A nanobody against a Paramecium ubiquitin-like protein

An isoleucine lies on a helix of our target, a ubiquitin-like domain-containing protein from Paramecium, with glutamates one turn before it and leucines just beyond. Our binder, a nanobody, faces this part acidic, part greasy surface.

The target sequence, possibly just one domain: MIIYGAFDKKFSNNRINMKPFQVDISPNSTIEELKILITLQFTNLSLEEFDILNSQGIRQREISSVQGLYQERQDVIQIFVANSSNLNAACCNLI

The starting nanobody: DVQLVESGGGLVQPGGSLRLSCAASESTISGYKMAWYRQGPGEQRELVAVITKTGNAFYADSVKGRFTISRDNAKNMVYLLMSNLRPEDTAVYYCNRLSKTPWGQGTQVTVSS

Predicted structure:
């Protein structure tokens, strides 16, 4: 399945090369695996810096299936890359 | 605390192959995703390969089809098989968890004719 990604405005400020992108991924893959593929595309990005939002702006858990990103009214699957909710709290991620 | 020691680097001609090893001690790797990073001269450290807990592998476009990451949880080892090496693959290679763990010394790979 093809997922279209964009960077949240607050995330992309002060960052170079944060352009919209595409990821081809299995529907059975996890959000964690989606984040890995995004990190491999953007050399200045680390897994701990960002969360995935669905098309409605809802943060996705890393153990969730990417199949859950599907929205019935859309021909494409849109996600957003946003600052990690745990960045300032140094909270444990689901790693 | 996990300790990760990289080895297997060296000087190789373009088109050559190397197999890097990452030995883990003090803690097992079986519950963690593992990765190889590299840092070329004057460059930032970049992620090149990831292997999940279940053995699924992911690669940067620059190494896809040439590099293979693998793991042996019983031996507490991670490997990077590098084939068809190019001068631009010259770097210090590090293994790490995809988390905030200390970096090891790395292993130098030099691809030169």

Numbering is sequential along each chain, not by an antibody scheme. Every structure and outcome here comes from computer prediction, not from experiment.

That isoleucine is the target's Ile36. At the outset the binder covers it with CDR2, while its framework Leu47 rests on the target's Thr39 and Leu40. Each candidate edits the incumbent, the best binder so far, and is compared with it.

We begin with K33R in CDR1, where the lysine forms a salt bridge with the target's Glu32. Computed binding goes up, and this becomes the incumbent. Arginine keeps that bridge, adds one to the target's Glu62 and packs against the target's Leu47. Its longer reach and broad charged tip probably let it span both acids.

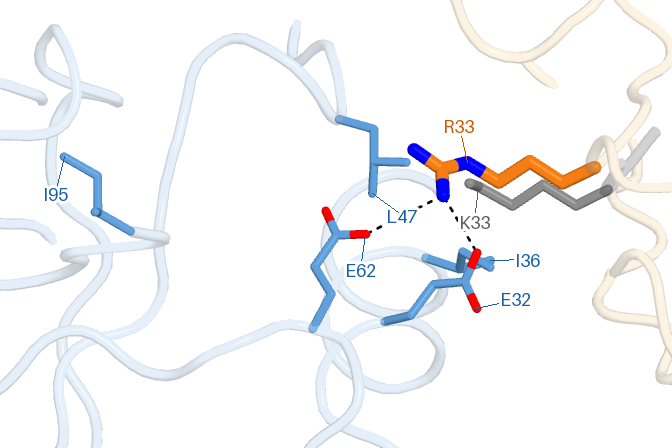
K33R, with the old side chain gray, the new one orange, and target residues including Glu32, Leu47 and Glu62 blue. These views use one predicted model apiece and draw its polar contacts as dashes; the text follows the consensus of the predictions, so the two can differ.

K100R makes the same exchange in CDR3, at a lysine that grazes the target's Glu48. Computed binding is essentially unchanged, so the incumbent stays. The arginine finds no lasting partner; a nearby acid does not guarantee a salt bridge.

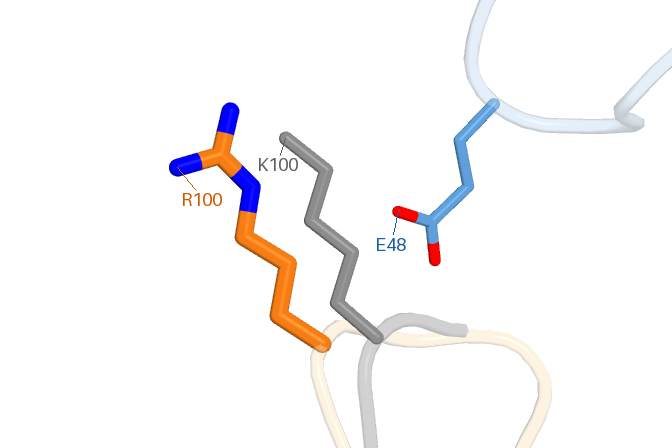
K100R beside the target's Glu48.

Next is T52F/L98H. Thr52 in CDR2 brushes the target's Glu33 and Ile36, and Leu98 in CDR3 packs against the target's Leu47. Computed binding goes down sharply, and no reliable pose emerges. Crowding at 52 or lost hydrophobic packing at 98 could each be responsible.

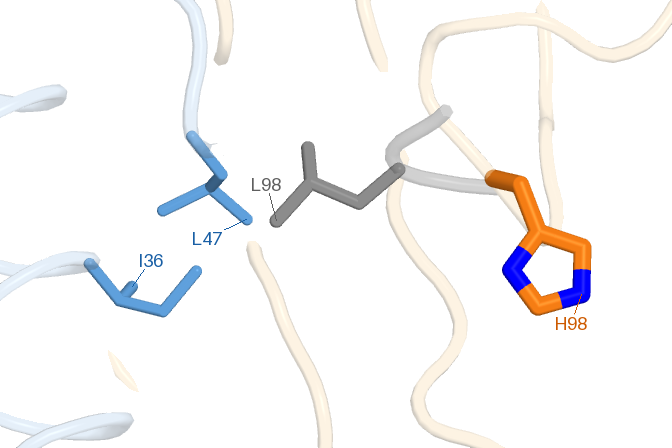
L98H with the target's Ile36 and Leu47.

F58D replaces a CDR2 ring that lies across the target's Glu33, Ile36 and Leu37. The edit is computed to be very unfavorable, leaving the binder's placement uncertain. Aspartate likely fails twice over, uncovering a greasy patch and bringing negative charge toward a glutamate.

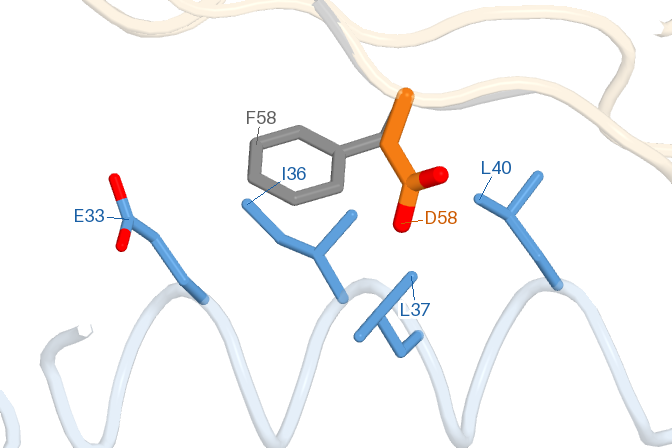
F58D laid onto the earlier pose, with the target's Glu33, Ile36, Leu37 and Leu40.

Now take R33T/V50T/F58L/L98E. These edits reach the arginine bridging the target's acids, CDR2's Val50 and Phe58 on the target's Ile36, and Leu98 on the target's Leu47. Computed binding goes far down, with no dependable pose. Lost salt bridges and added polarity are plausible causes, but we cannot blame any single edit.

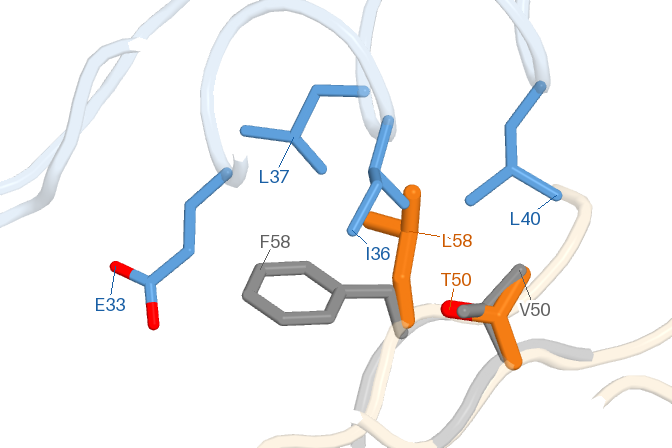
F58L and V50T laid onto the earlier pose, near the target's Ile36, Leu37 and Leu40.

In N56Q/K100I, the CDR2 asparagine starts out hydrogen-bonded to the target's Glu33, and the lysine skims the target's Glu48. The pair is computed to be unfavorable. Glutamine keeps the hydrogen bond and isoleucine holds no contact, so the contacts leave the drop largely unexplained.

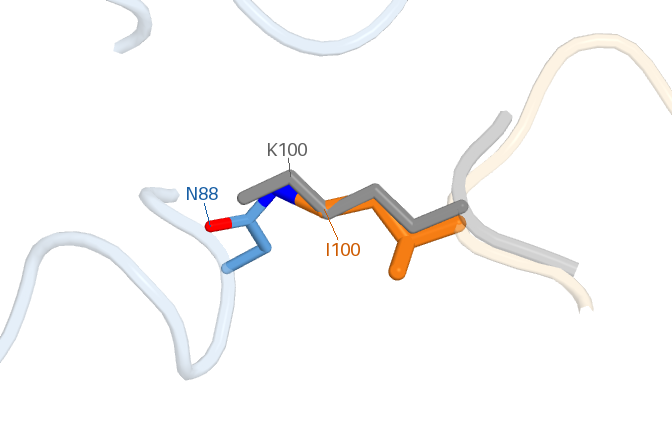
K100I, with the old binder laid onto the new pose and the target's Asn88 drawn.

T52E changes only the threonine at the edge of the target's Glu33 and Ile36. Computed binding goes down steeply, and the model cannot settle on a pose. Repulsion from Glu33 may contribute, as may size, which would also fit the earlier phenylalanine.

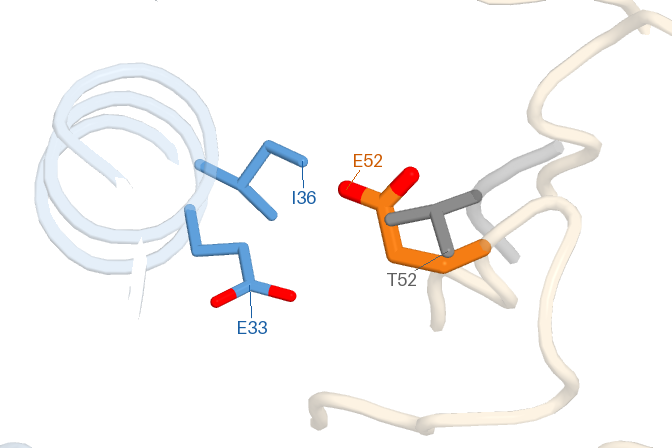
T52E beside the target's Glu33 and Ile36.

F58K/Y59F alters the ring over the target's Glu33, Ile36 and Leu37, along with the neighboring tyrosine, which lightly meets the target's Leu40. This is computed to be strongly unfavorable, again without a trustworthy pose. The edits are not separated, but considering the aspartate result, position 58 seems to dislike either charge.

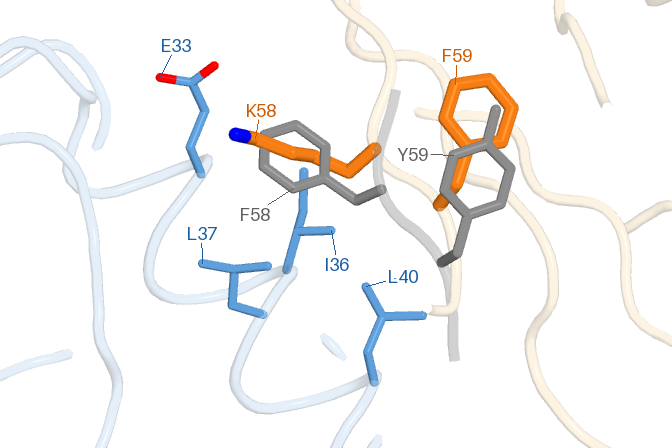
F58K and Y59F with the target's Glu33, Ile36, Leu37 and Leu40.

Then comes T28S/N56V/F58L/Y59V. Thr28 in CDR1 is free of the target, Asn56 hydrogen-bonds to the target's Glu33, Phe58 covers the helix, and Tyr59 grazes the target's Leu40. Computed binding goes up, and all four edits carry forward. Val56 trades the hydrogen bond for packing on Glu33, Leu58 keeps the ring's partners, and positions 28 and 59 stay peripheral. Compact hydrophobic side chains may fit the helix better, though the credit belongs to the set.

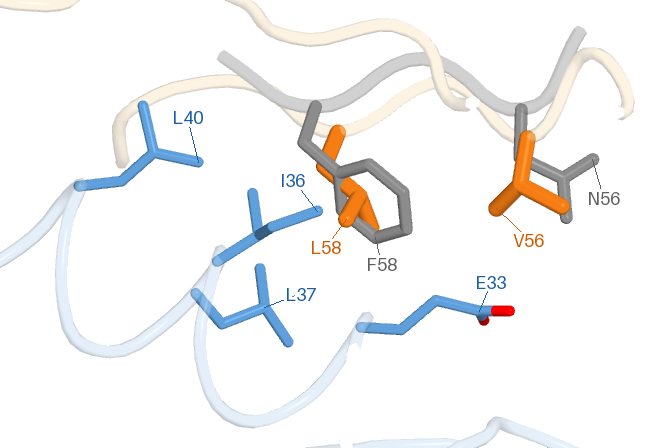
F58L and N56V with the target's Glu33, Ile36, Leu37 and Leu40.

With V50F, a ring replaces the valine resting on the target's Ile36. Computed binding goes down a long way, and no convincing pose remains. Both residues are hydrophobic, so the likely problem is lack of room.

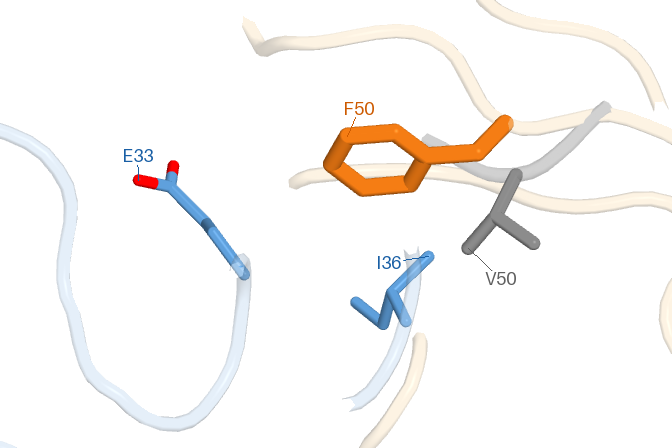
V50F near the target's Glu33 and Ile36.

K53T/S99H pairs a CDR2 lysine that has no stable contact with a CDR3 serine just touching the target's Glu48. The combination is computed to be favorable and takes over as incumbent. Thr53 stays unengaged, while His99 packs against the target's Thr39, Ser46 and Leu47 and hydrogen-bonds to that leucine's backbone. Histidine offers both a flat ring and polar nitrogens, making it the likelier contributor, although it is not tested alone.

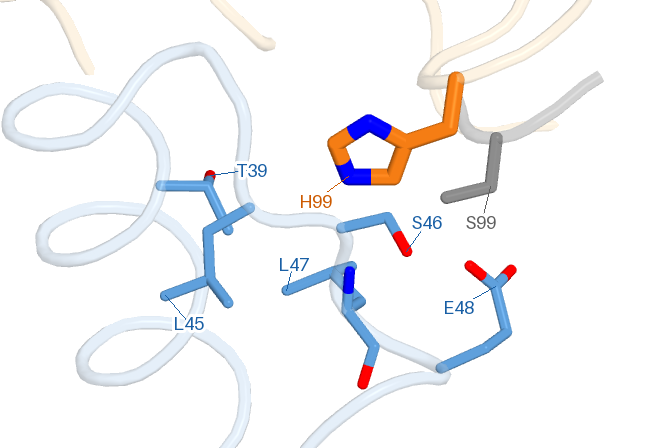
S99H with the target's Thr39, Ser46, Leu47 and Glu48.

R33G removes the side chain that reaches the target's Glu32, Glu62 and Leu47. Computed binding goes down heavily, and the pose becomes unreliable. Glycine supplies neither charge nor packing, which suggests that the arginine anchors the interface.

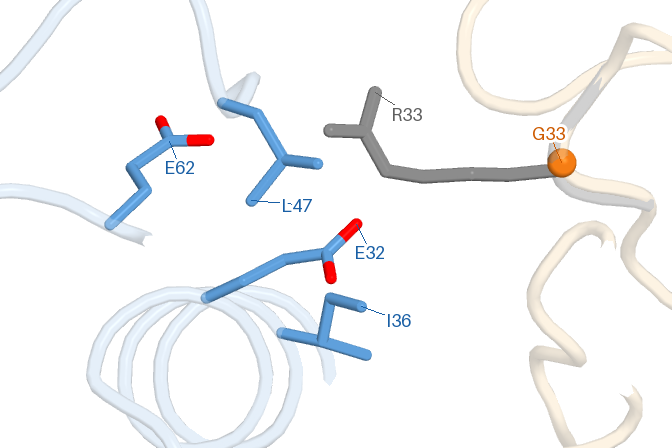
R33G laid onto the earlier pose, with the target's Glu32, Leu47 and Glu62.

R33H/L58I edits that same arginine and the leucine lying on the target's Glu33, Ile36 and Leu37. The result is computed to be highly unfavorable. His33 hydrogen-bonds to the target's Glu32 and packs there and on Ile36, but the salt bridges are gone, as expected of a shorter, mostly neutral residue. Ile58 adds the target's Leu40, while the binder's Leu47 loses the target's Thr39. Either edit could be costly.

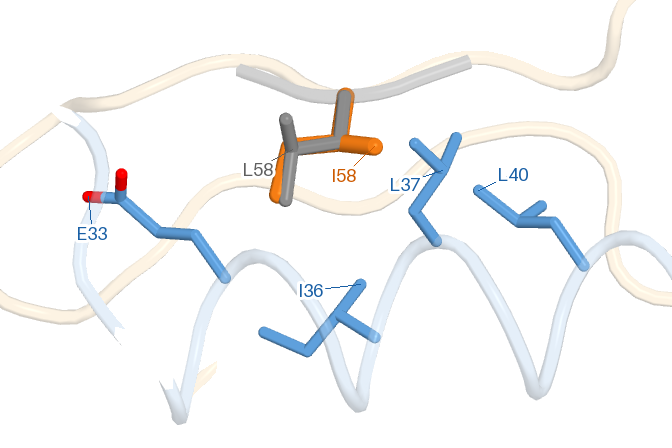
L58I with the target's Glu33, Ile36, Leu37 and Leu40.

L58F puts the original ring back in the leucine's place on the helix. Computed binding goes down markedly. Phenylalanine touches the same residues, yet the binder's Leu47 loses the target's Thr39, and Val56 loses the target's Glu33. The ring worked among its earlier neighbors; in this setting its bulk may push the surrounding contacts apart.

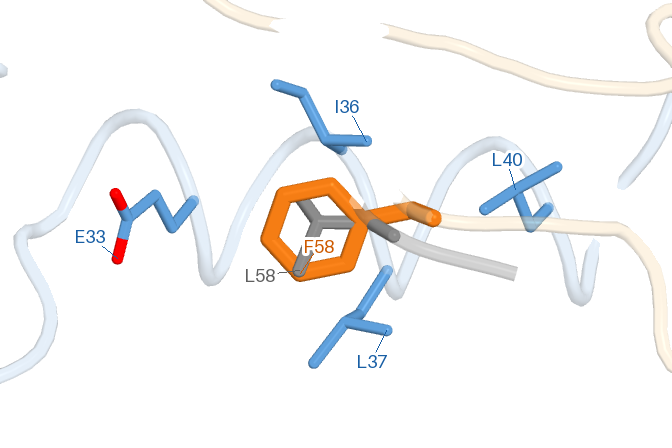
L58F with the target's Glu33, Ile36, Leu37 and Leu40.

R33Y/T52R exchanges the bridging arginine and the threonine, which now brushes the target's Glu32 and Ile36. The pair is computed to be severely unfavorable and yields no credible pose. Tyrosine cannot form salt bridges, and arginine may be too large for 52, so nearby positive charge is apparently no substitute.

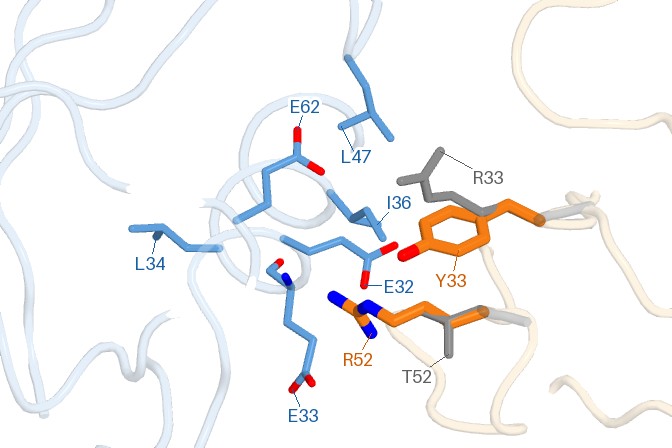
R33Y and T52R laid onto the earlier pose, with the target's Glu32, Glu33, Ile36 and Glu62.

Consider V50P/T52I/V56I/L98I. The binder's Val50 and Thr52 meet the target's Ile36, Val56 sits on the target's Glu33, and Leu98 on the target's Leu47. Computed binding goes far down, with no well-defined pose. Proline may distort the strand, or the isoleucines may fit poorly; we cannot tell which.

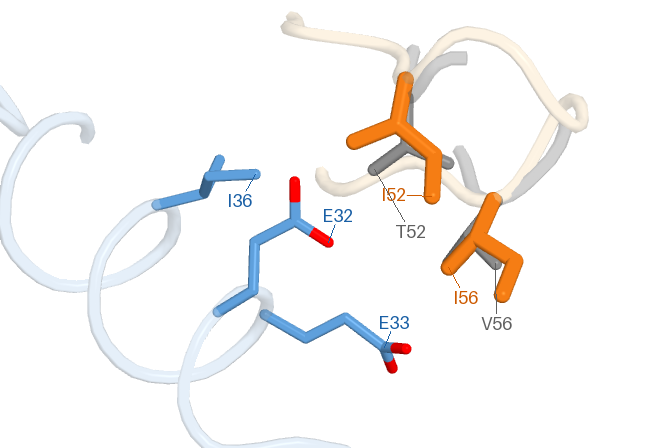
T52I and V56I laid onto the earlier pose, with the target's Glu32, Glu33 and Ile36.

Y32D/T54A changes a residue in CDR1 and another in CDR2, neither in steady contact with the target. Computed binding goes up, and both edits are kept. The new residues also stay clear of the target, so contacts do not explain the gain.

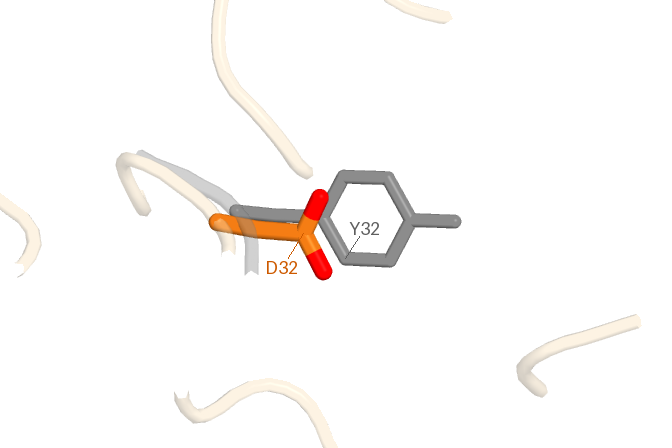
Y32D, with no target residue close enough to draw.

That candidate is the best overall. It carries T28S/Y32D/K33R/K53T/T54A/N56V/F58L/Y59V/S99H, its interface is confidently modelled, and its computed binding is far above the start.

The final nanobody: DVQLVESGGGLVQPGGSLRLSCAASESSISGDRMAWYRQGPGEQRELVAVITTAGVALVADSVKGRFTISRDNAKNMVYLLMSNLRPEDTAVYYCNRLHKTPWGQGTQVTVSS

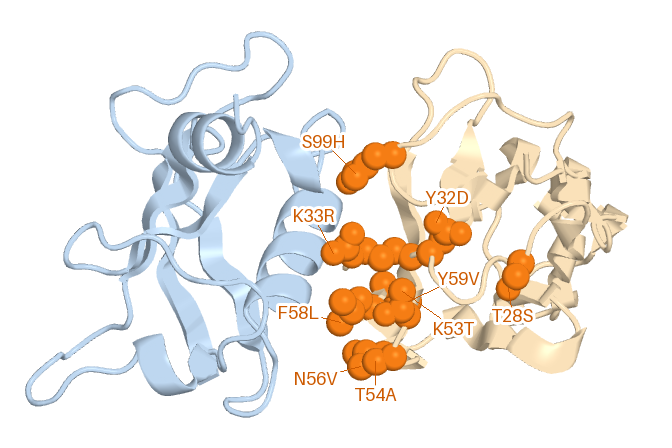
The final complex, with the target pale blue, the binder pale orange and the changed side chains as orange spheres.

So what does this target want? The predictions favor a long, positive side chain at binder position 33, with arginine spanning the target's Glu32 and Glu62. Over the target's helix, from Glu33 to Leu40, they favor modest hydrophobic residues: the binder's Leu47, Val50, Val56 and Leu58. In CDR3 they favor keeping Leu98, though it is never edited alone, and placing histidine at 99, where it can both pack and hydrogen-bond to the backbone of the target's Leu47.

They argue against giving up the charge at 33, enlarging Val50 or Thr52, and putting charge at 58 or, with the final neighbors, a ring. On this helix, the predictions favor hydrophobic side chains sized to the space available.